# Reading a Nanobody Interface with CsgH

The starting design is a nanobody set against strands at both ends of CsgH, a curli-like amyloid fiber formation chaperone from Aeromonas.

Target: MIPKISLNVQQGPTGLSLAPTLQSDQSGAVTFALDLWSQGAGGRSHQRQSGGAELVANRPHGVGRLSLGLACPYQARIRLQLWQGALLLSEIDQTFECPSSP

Starting design: EVQLVESGGGVVQPGGSLRLSCAASGFTIRNYIMYWYRQAAGIERELIASIFRNGRTSYADSVKGRFTISRDNSENTMYLQMNSLRAEDTGLYYCVKLTVRPNGNLDTDLVWGQGTLVTVSS

Modelled complex:
């Protein structure tokens, strides 16, 4: 089974937040790893959450919640990986930027 | 336009080998996670092999040691080498691409080929 991922990112001038959800047409257990790397005026940081999720077919399931409080300019990279044992099921890996204000 | 065209399916005896191909167009195969799926009649689809952007591979236990996923980036083509085939391997084999929709939610989606039929019988 390969679940659909929705990152549900909200980005703004003071940071970003995400509350990813999974949905699959098949029930089953998966594991996830959610990473947020950020770089701003104060340097770089890395946040990580991981765990298991018991999916029920055709129902959305939340997997983690991360937020970042940084003023622009910043760069953030979000990666969510889904696994079934050693088998990679799905991945999002996306970079977000907030440039300097004029 | 993204297209995935599988080929190489056929009828083979138990213990035999086949090599499936998936010709990709409309995108560069190296930049995406790609999969082989299969579906036997009356059974849910089974993910059997994955190849990551960096070339790392992973396999379902049902095919590990017998099947090998690979790609040729210069040909923009993914392959599945199937050895030691069994009757249980009979089914429709799909090439699948993981994509991320450029919307506010950044949803993932799957793009499927039409499939190529593998029949393992005496």
């Amino acid at each position: 089974m390969i679940p659909k991922i929705s990152l549900n990112v909200q980005q703004g001038p003071t940071g970003l937040s995400l509350a990813p959800t999974l949905q699959s047409d098949q029930s089953g257990a998966v594991t996830f790893a959610l990473d947020l790397w950020s770089q701003g005026a104060g340097g770089r940081s890395h946040q990580r959450q991981s765990g298991g999720a018991e999916l029920v077919a055709n129902r959305p399931h939340g997997v983690g919640r991360l937020s970042l409080g940084l003023a622009c300019p910043y760069q953030a990279r979000i990666r969510l990986q889904l696994w079934q044992g050693a088998l990679l099921l799905s991945e999002i890996d996306q970079t977000f930027e907030c440039p300097s204000s004029p | 336009e993204v297209q995935l065209v599988e080929s190489g399916g056929g009828v083979v005896q138990p213990g035999g080998s086949l090599r499936l191909s998936c010709a990709a167009s409309g995108f560069t195969i190296r930049n995406y996670i790609m999969y082989w799926y299969r579906q036997a009649a009356g059974i849910e689809r089974e993910l059997i092999a994955s190849i990551f952007r960096n070339g790392r591979t992973s396999y379902a236990d049902s095919v590990k040691g017998r099947f090998t996923i690979s790609r040729d980036n210069s040909e923009n083509t993914m392959y599945l080498q199937m050895n030691s085939l069994r009757a249980e391997d009979t089914g429709l084999y799909y090439c699948v691409k993981l994509t991320v929709r450029p919307n506010g939610n950044l949803d993932t989606d799957l793009v499927w080929g039409q499939g190529t039929l593998v029949t393992v019988s005496s």

The binder's CDR3 lies along target K4 to L7 and reaches I92 and Q94. CDR1 and CDR2 meet target L88, L89 and E91, while framework residues gather around target I2. Numbering is sequential along each chain, not an antibody scheme.

All structures and binding outcomes here are computed rather than measured. Each mutant is built on, and compared with, the best design so far, called the baseline.

## 1. Y35W, R53K, S58W, N105L

Problem: Y35 packs against target I2 and hydrogen-bonds to the L89 backbone, as S58 does to target L88. R53 and N105 graze target D93 and N8. What do these replacements do?

Solution: The mutant ranks far lower, with no reliable pose. Two tryptophans may crowd neighboring backbone sites.

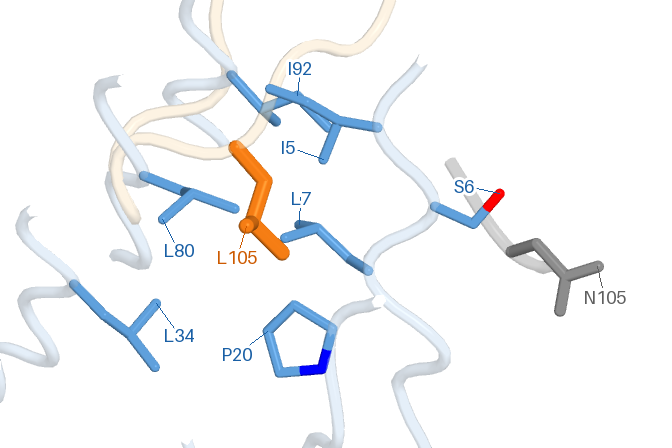
N105L overlaid near target I5, S6 and L7, with the old side chain gray, the new orange and the target blue. Only one of the repeated predictions is pictured each time, with dashes for its possible hydrogen bonds; a bond that most other predictions lack is treated as absent in the text.

## 2. S58K, L98P, L106Q, L110V

Problem: S58 hydrogen-bonds to target L88, and L98 brushes target S90 and E91. L106 and L110 rest on target Q94 and I2. Are these leucines interchangeable with other residues?

Solution: Predicted affinity is far lower, and placement is uncertain. Proline may distort CDR3 while the other leucine replacements reduce packing.

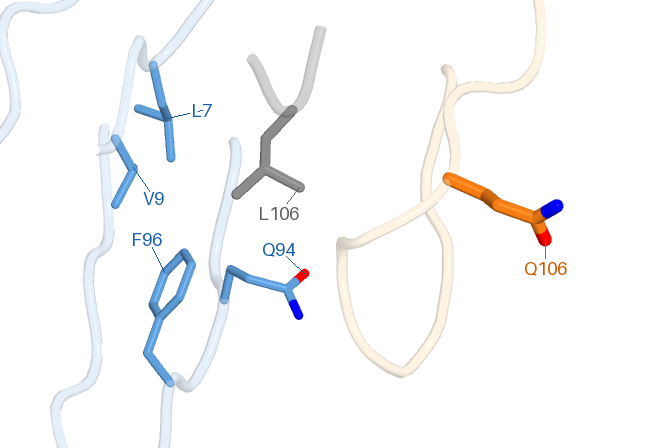
L106Q overlaid near target L7, V9, Q94 and F96.

## 3. Y35W, R56A, D107T, T108S

Problem: Y35 touches target I2 and L89, and R56 grazes target W83. D107 contacts target K4 and S6; T108, target I5 and I92. How does this combination fare?

Solution: It ranks far higher and becomes the baseline. W35 hydrogen-bonds to target L88's backbone and packs against S90, while A56 has no steady partner. T107 and S108 keep their predecessors' contacts, and S108 adds a hydrogen bond to target S90. Target I2 trades binder Y37 and L47 for R45, and V100 gains target I92. Threonine at 107 may favor a strand shape, but no replacement is tested alone.

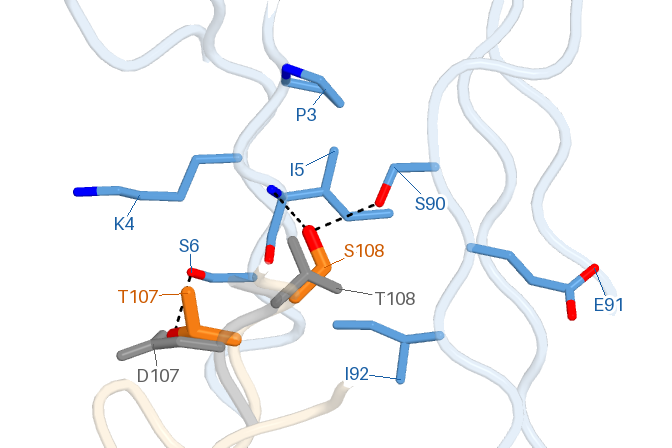
T108S and D107T with target K4, I5, S6 and S90.

## 4. W35L, L98N, L110G

Problem: W35 meets target L88 and S90, L98 leans on target E91, and L110 skims target I2 and P3. What follows from changing them?

Solution: The ranking is far lower, without a dependable pose. Lost nonpolar bulk is a plausible cause.

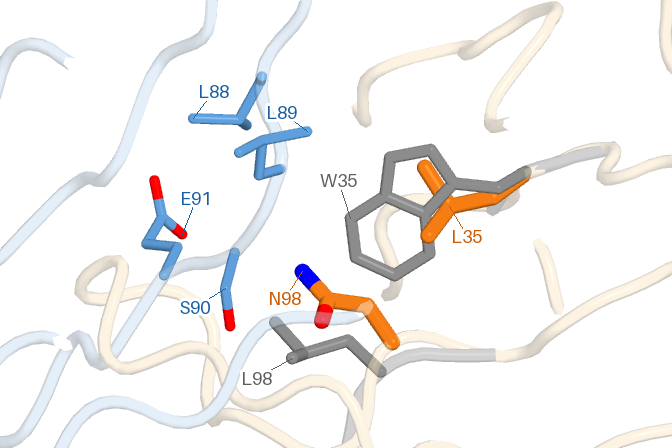
L98N and W35L overlaid near target L88 to E91.

## 5. R101S, G104P, L106S, L110P

Problem: G104 and L106 pair backbones with target N8 and L7, and L106 also covers target Q94. R101 has no steady partner, while L110 skims target I2 and P3. How does the loop respond?

Solution: Predicted affinity is much lower, and no clear pose emerges. The prolines could bend the loop, or L106's packing could be missed.

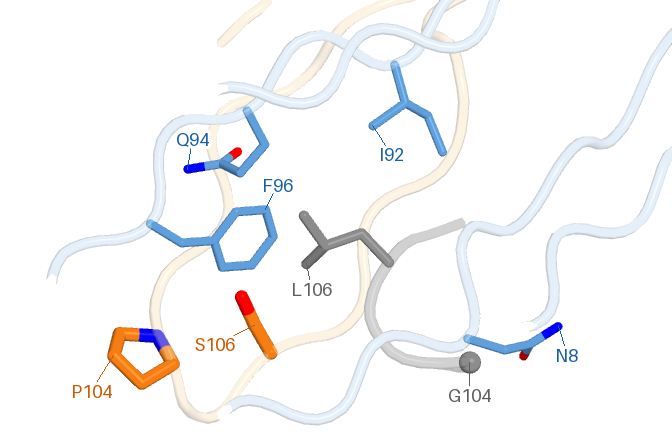
L106S and G104P overlaid near target N8 and Q94.

## 6. F52E, N105I, T107V, S108D

Problem: F52 packs against target W83 and L88. N105 hydrogen-bonds to target N8 and V9, T107 to S6, and S108 to I5 and S90. What does rearranging polarity do?

Solution: This mutant ranks far lower and cannot be placed reliably. Valine lacks threonine's hydroxyl, and the new acids may suit their nonpolar surroundings poorly.

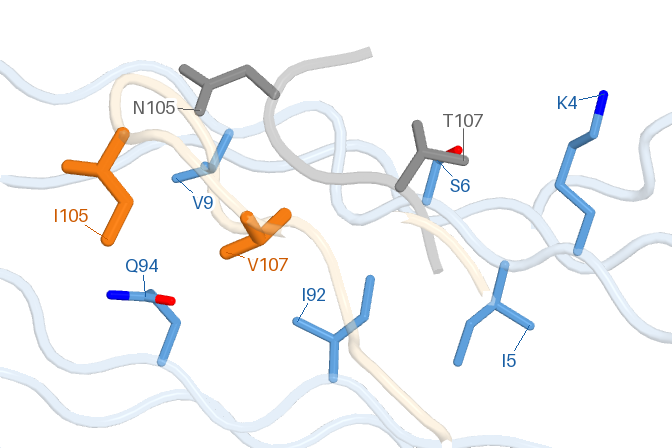
N105I and T107V overlaid near target K4, S6 and V9.

## 7. I33W, G104Q, N105V, S108L

Problem: I33 rests on target L88 and E91. G104, N105 and S108 pair with the target backbone at N8, V9 and I5. What does added bulk bring?

Solution: A far lower rank, with the pose unresolved. Leucine at 108 cannot form serine's side-chain hydrogen bonds and may crowd the strand.

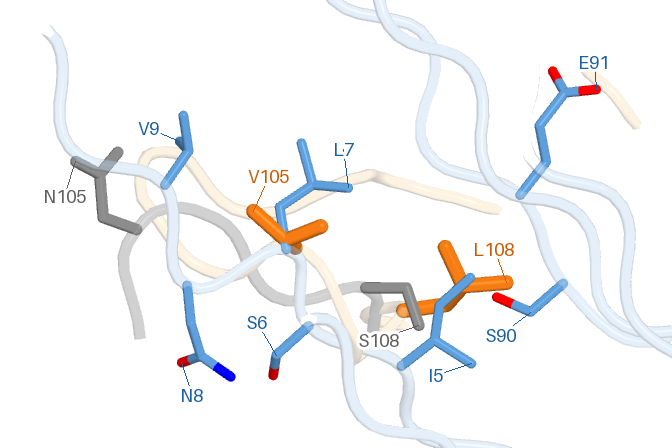
S108L and N105V overlaid near target I5, V9 and S90.

## 8. F52Y, V100M, G104L, S108W

Problem: F52 covers target W83 and L88, V100 and S108 touch target I92, and G104 pairs with target N8. What if each grows?

Solution: Predicted affinity is far lower, with no trustworthy pose. Tryptophan at 108 probably needs more room than the site offers.

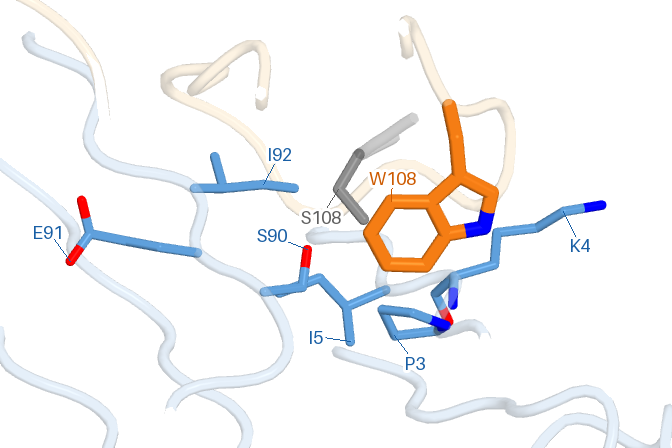
S108W overlaid near target I5, S90 and I92.

## 9. S58D, L98N, G104F

Problem: S58 lightly touches target A86 to L88, L98 meets target E91, and G104 pairs with target N8. Where does this mutant rank?

Solution: Far lower, and it sits differently. D58 contacts target G12 to T14, N98 hydrogen-bonds to target Q11, and F104 finds no steady partner. These contacts apparently cannot make up for the original arrangement.

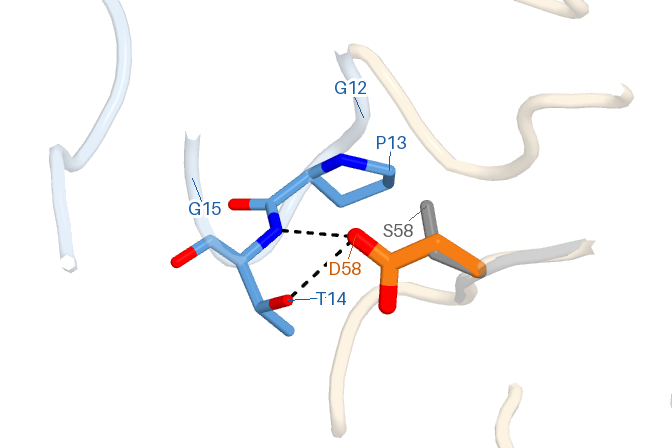
S58D with target G12, P13 and T14.

## 10. W35N, T107W, S108R

Problem: W35 and S108 both touch target S90, S108 also holds target I5, and T107 meets target K4 and S6. What happens when bulk moves into CDR3?

Solution: The mutant ranks much lower and has no settled pose. Large residues at 107 and 108 may obstruct strand pairing.

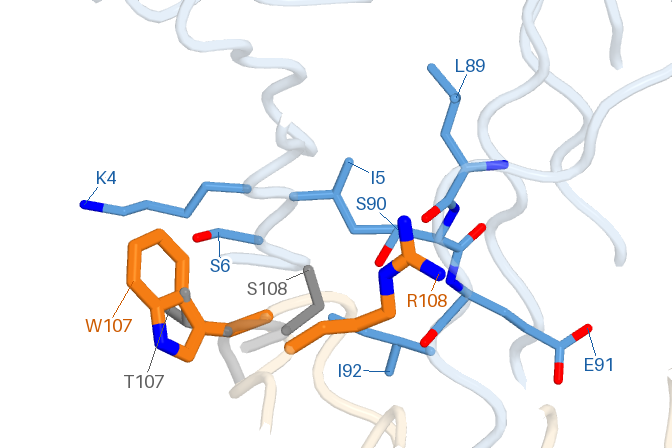
S108R and T107W overlaid near target K4, I5 and S90.

## 11. W35Y, F52Q, S108T

Problem: W35 contacts target L88 and S90; F52, target W83 and L88; S108, target I5, S90 and I92. How do two starting residues fare alongside a glutamine?

Solution: Predicted affinity is higher, making this the baseline. Y35 packs against target L89 and hydrogen-bonds to its backbone, Q52 keeps target L88, and S58 regains its bond to L88. T108 gives up the target S90 bond but adds packing against I5. Its methyl group may fill a small gap, though credit cannot be divided among the replacements.

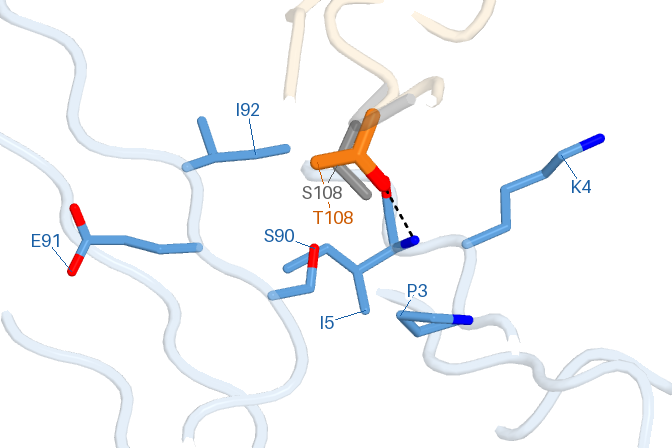
S108T with target I5, S90 and I92.

## 12. Y35M, S50F, S58R, V100R

Problem: Y35 and S58 hydrogen-bond to target L89 and L88. S50 grazes target L87 and L88, and V100 covers target I92. What does reshaping this face do?

Solution: It ranks far lower, in a changed pose. F50 packs against target I2, L88 and L89, and R58 reaches target M1 and L89. M35 only brushes target L88, and R100 has no steady contact. Losing the hydroxyls at 35 and 58 may unseat the binder.

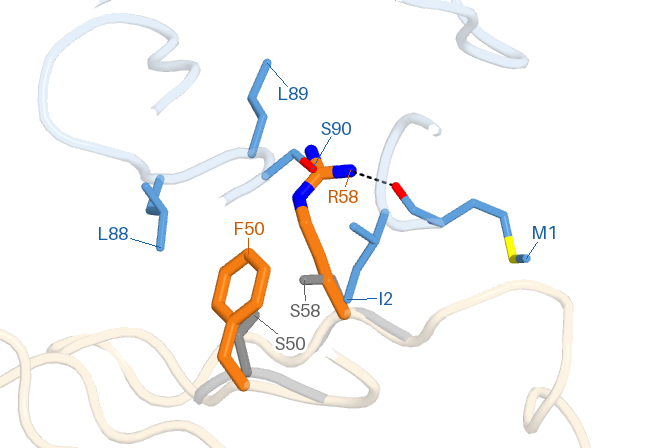
S58R and S50F with target M1, I2, L88 and L89.

## 13. R30S, A56R, G104P

Problem: R30 and A56 lack steady contacts, while G104 pairs with target N8. What difference do these replacements make?

Solution: The rank is essentially unchanged, and the baseline stays. None of the new residues contacts the target steadily. The bond from 104 seems dispensable, suggesting that mutant 5 suffers from its other replacements.

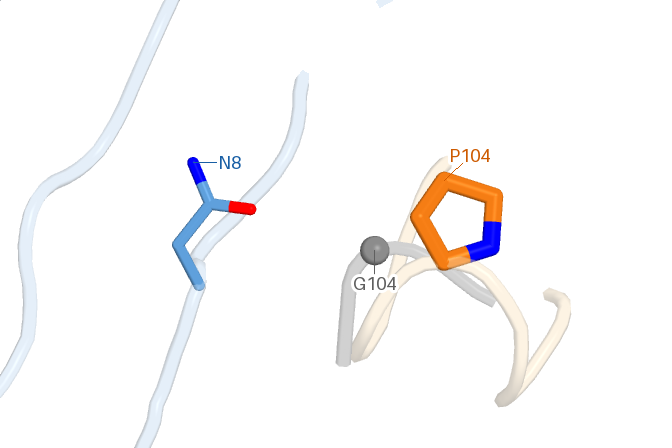
G104P with target N8.

## 14. Y35L, N105W, T107V, T108E

Problem: Y35, N105, T107 and T108 hydrogen-bond to target L89, V9, S6 and I5, respectively. How do other side chains serve?

Solution: Predicted affinity is far lower, and the pose is indeterminate. Removing the hydroxyls and putting a charge beside target I5 and I92 are both likely costs.

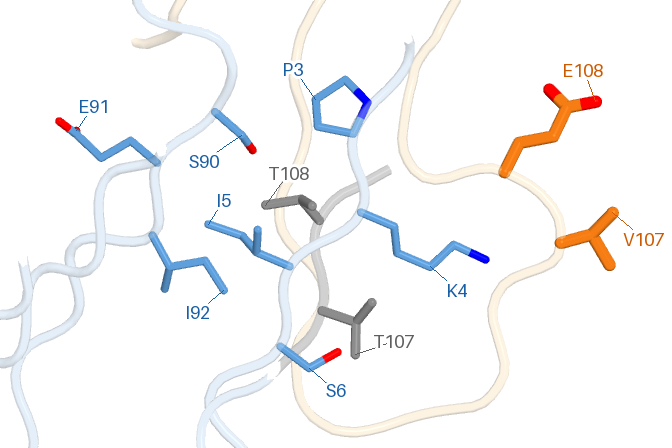
T108E and T107V overlaid near target I5, S6 and I92.

## 15. I33A, S58M, L98H

Problem: I33 and L98 pack against target E91, while S58 touches target L87 and hydrogen-bonds to L88. Which way does the ranking move?

Solution: Far lower. A33 loses contact, M58 packs against target L87 and L88 without the hydrogen bond, and H98 bonds to target S90. Framework contacts shift too, with R45 releasing target M1 and I2. The lost E91 packing and L88 bond may outweigh the gains.

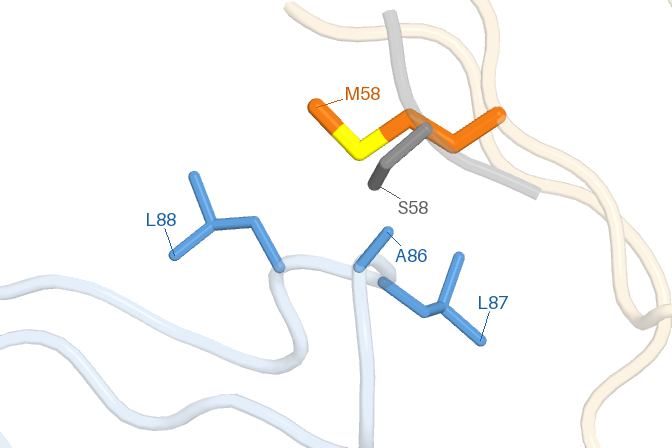
S58M with target A86, L87 and L88.

## 16. I33N, R53N, L98R, T107H

Problem: I33 and L98 touch target E91, R53 forms salt bridges with target E91 and D93, and T107 hydrogen-bonds to target S6. What comes of relocating the positive charge?

Solution: The mutant ranks far lower, with no credible pose. Arginine at 98 may replace neither the packing nor the salt bridges.

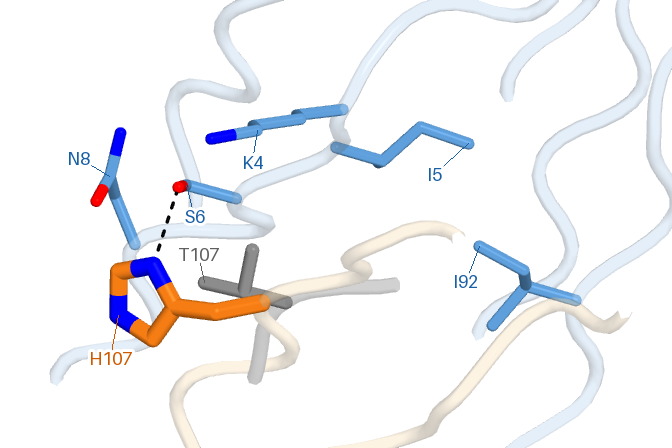
T107H with target K4, I5 and S6.

## 17. I33Y, L98K, G104H, T108M

Problem: I33 and L98 lean on target E91, G104 pairs with target N8, and T108 fits against target I5 and I92. How do longer side chains compare?

Solution: Predicted affinity is much lower. Placement is too uncertain for contacts to explain why, although 108 again loses its small hydroxyl-bearing side chain.

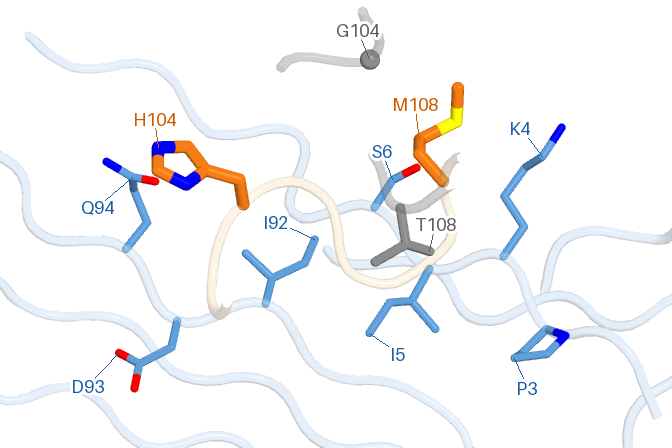
T108M and G104H overlaid near target I5, I92 and Q94.

## 18. Q52Y, S58Y, N105L, T107H

Problem: Q52 touches target L88, while S58, N105 and T107 hydrogen-bond to target L88, V9 and S6. What do rings and a leucine offer?

Solution: The mutant ranks lower. Y52 adds a hydrogen bond to target E91, and Y58 reaches target W83. However, the bonds to L88, V9 and S6 vanish, as does G104's to target N8. Extra packing apparently does not repay them.

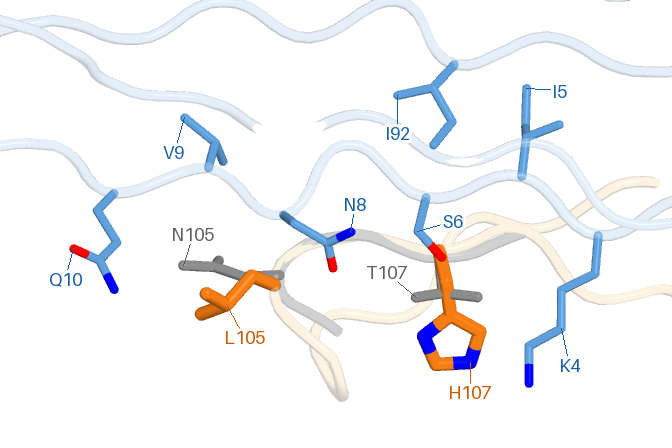
N105L and T107H with target K4, S6, N8 and V9.

## What the target wants

Mutant 11 is the best overall and ranks far higher than the start, from which it differs by F52Q, R56A and D107T.

Final design: EVQLVESGGGVVQPGGSLRLSCAASGFTIRNYIMYWYRQAAGIERELIASIQRNGATSYADSVKGRFTISRDNSENTMYLQMNSLRAEDTGLYYCVKLTVRPNGNLTTDLVWGQGTLVTVSS

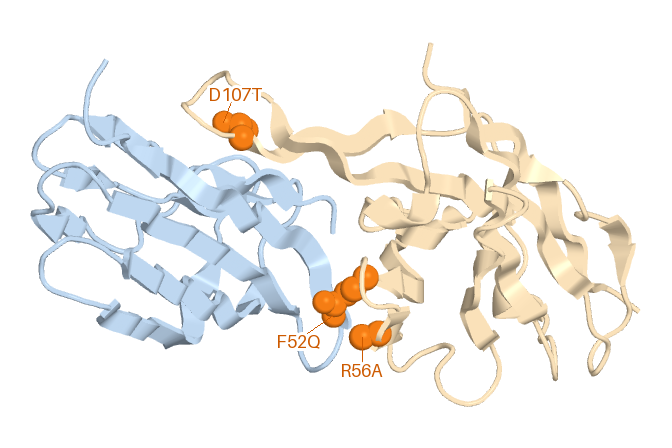
The final complex, with the target pale blue, the binder pale orange and side chains that differ from the start as orange spheres.

The predictions favor a CDR3 whose residues 105 to 108 pair backbones with target I5 to V9. They favor asparagine at 105, leucine at 106, threonine at 107, and threonine or serine at 108.

Across target L87 to D93, they favor Y35 and S58 for hydrogen bonds to the backbone, aliphatic I33, L98 and V100 for packing, and positively charged R53 opposite the acids. Framework Y37, R45 and W112 cover target I2.

Binder positions 30, 56 and 104 appear more tolerant. Because replacements always come in groups, each preference is an inference. Together, the predictions argue against bulk or charge at 108, polar residues or proline at 98, and trading hydrogen bonds at 58 or 107 for extra packing.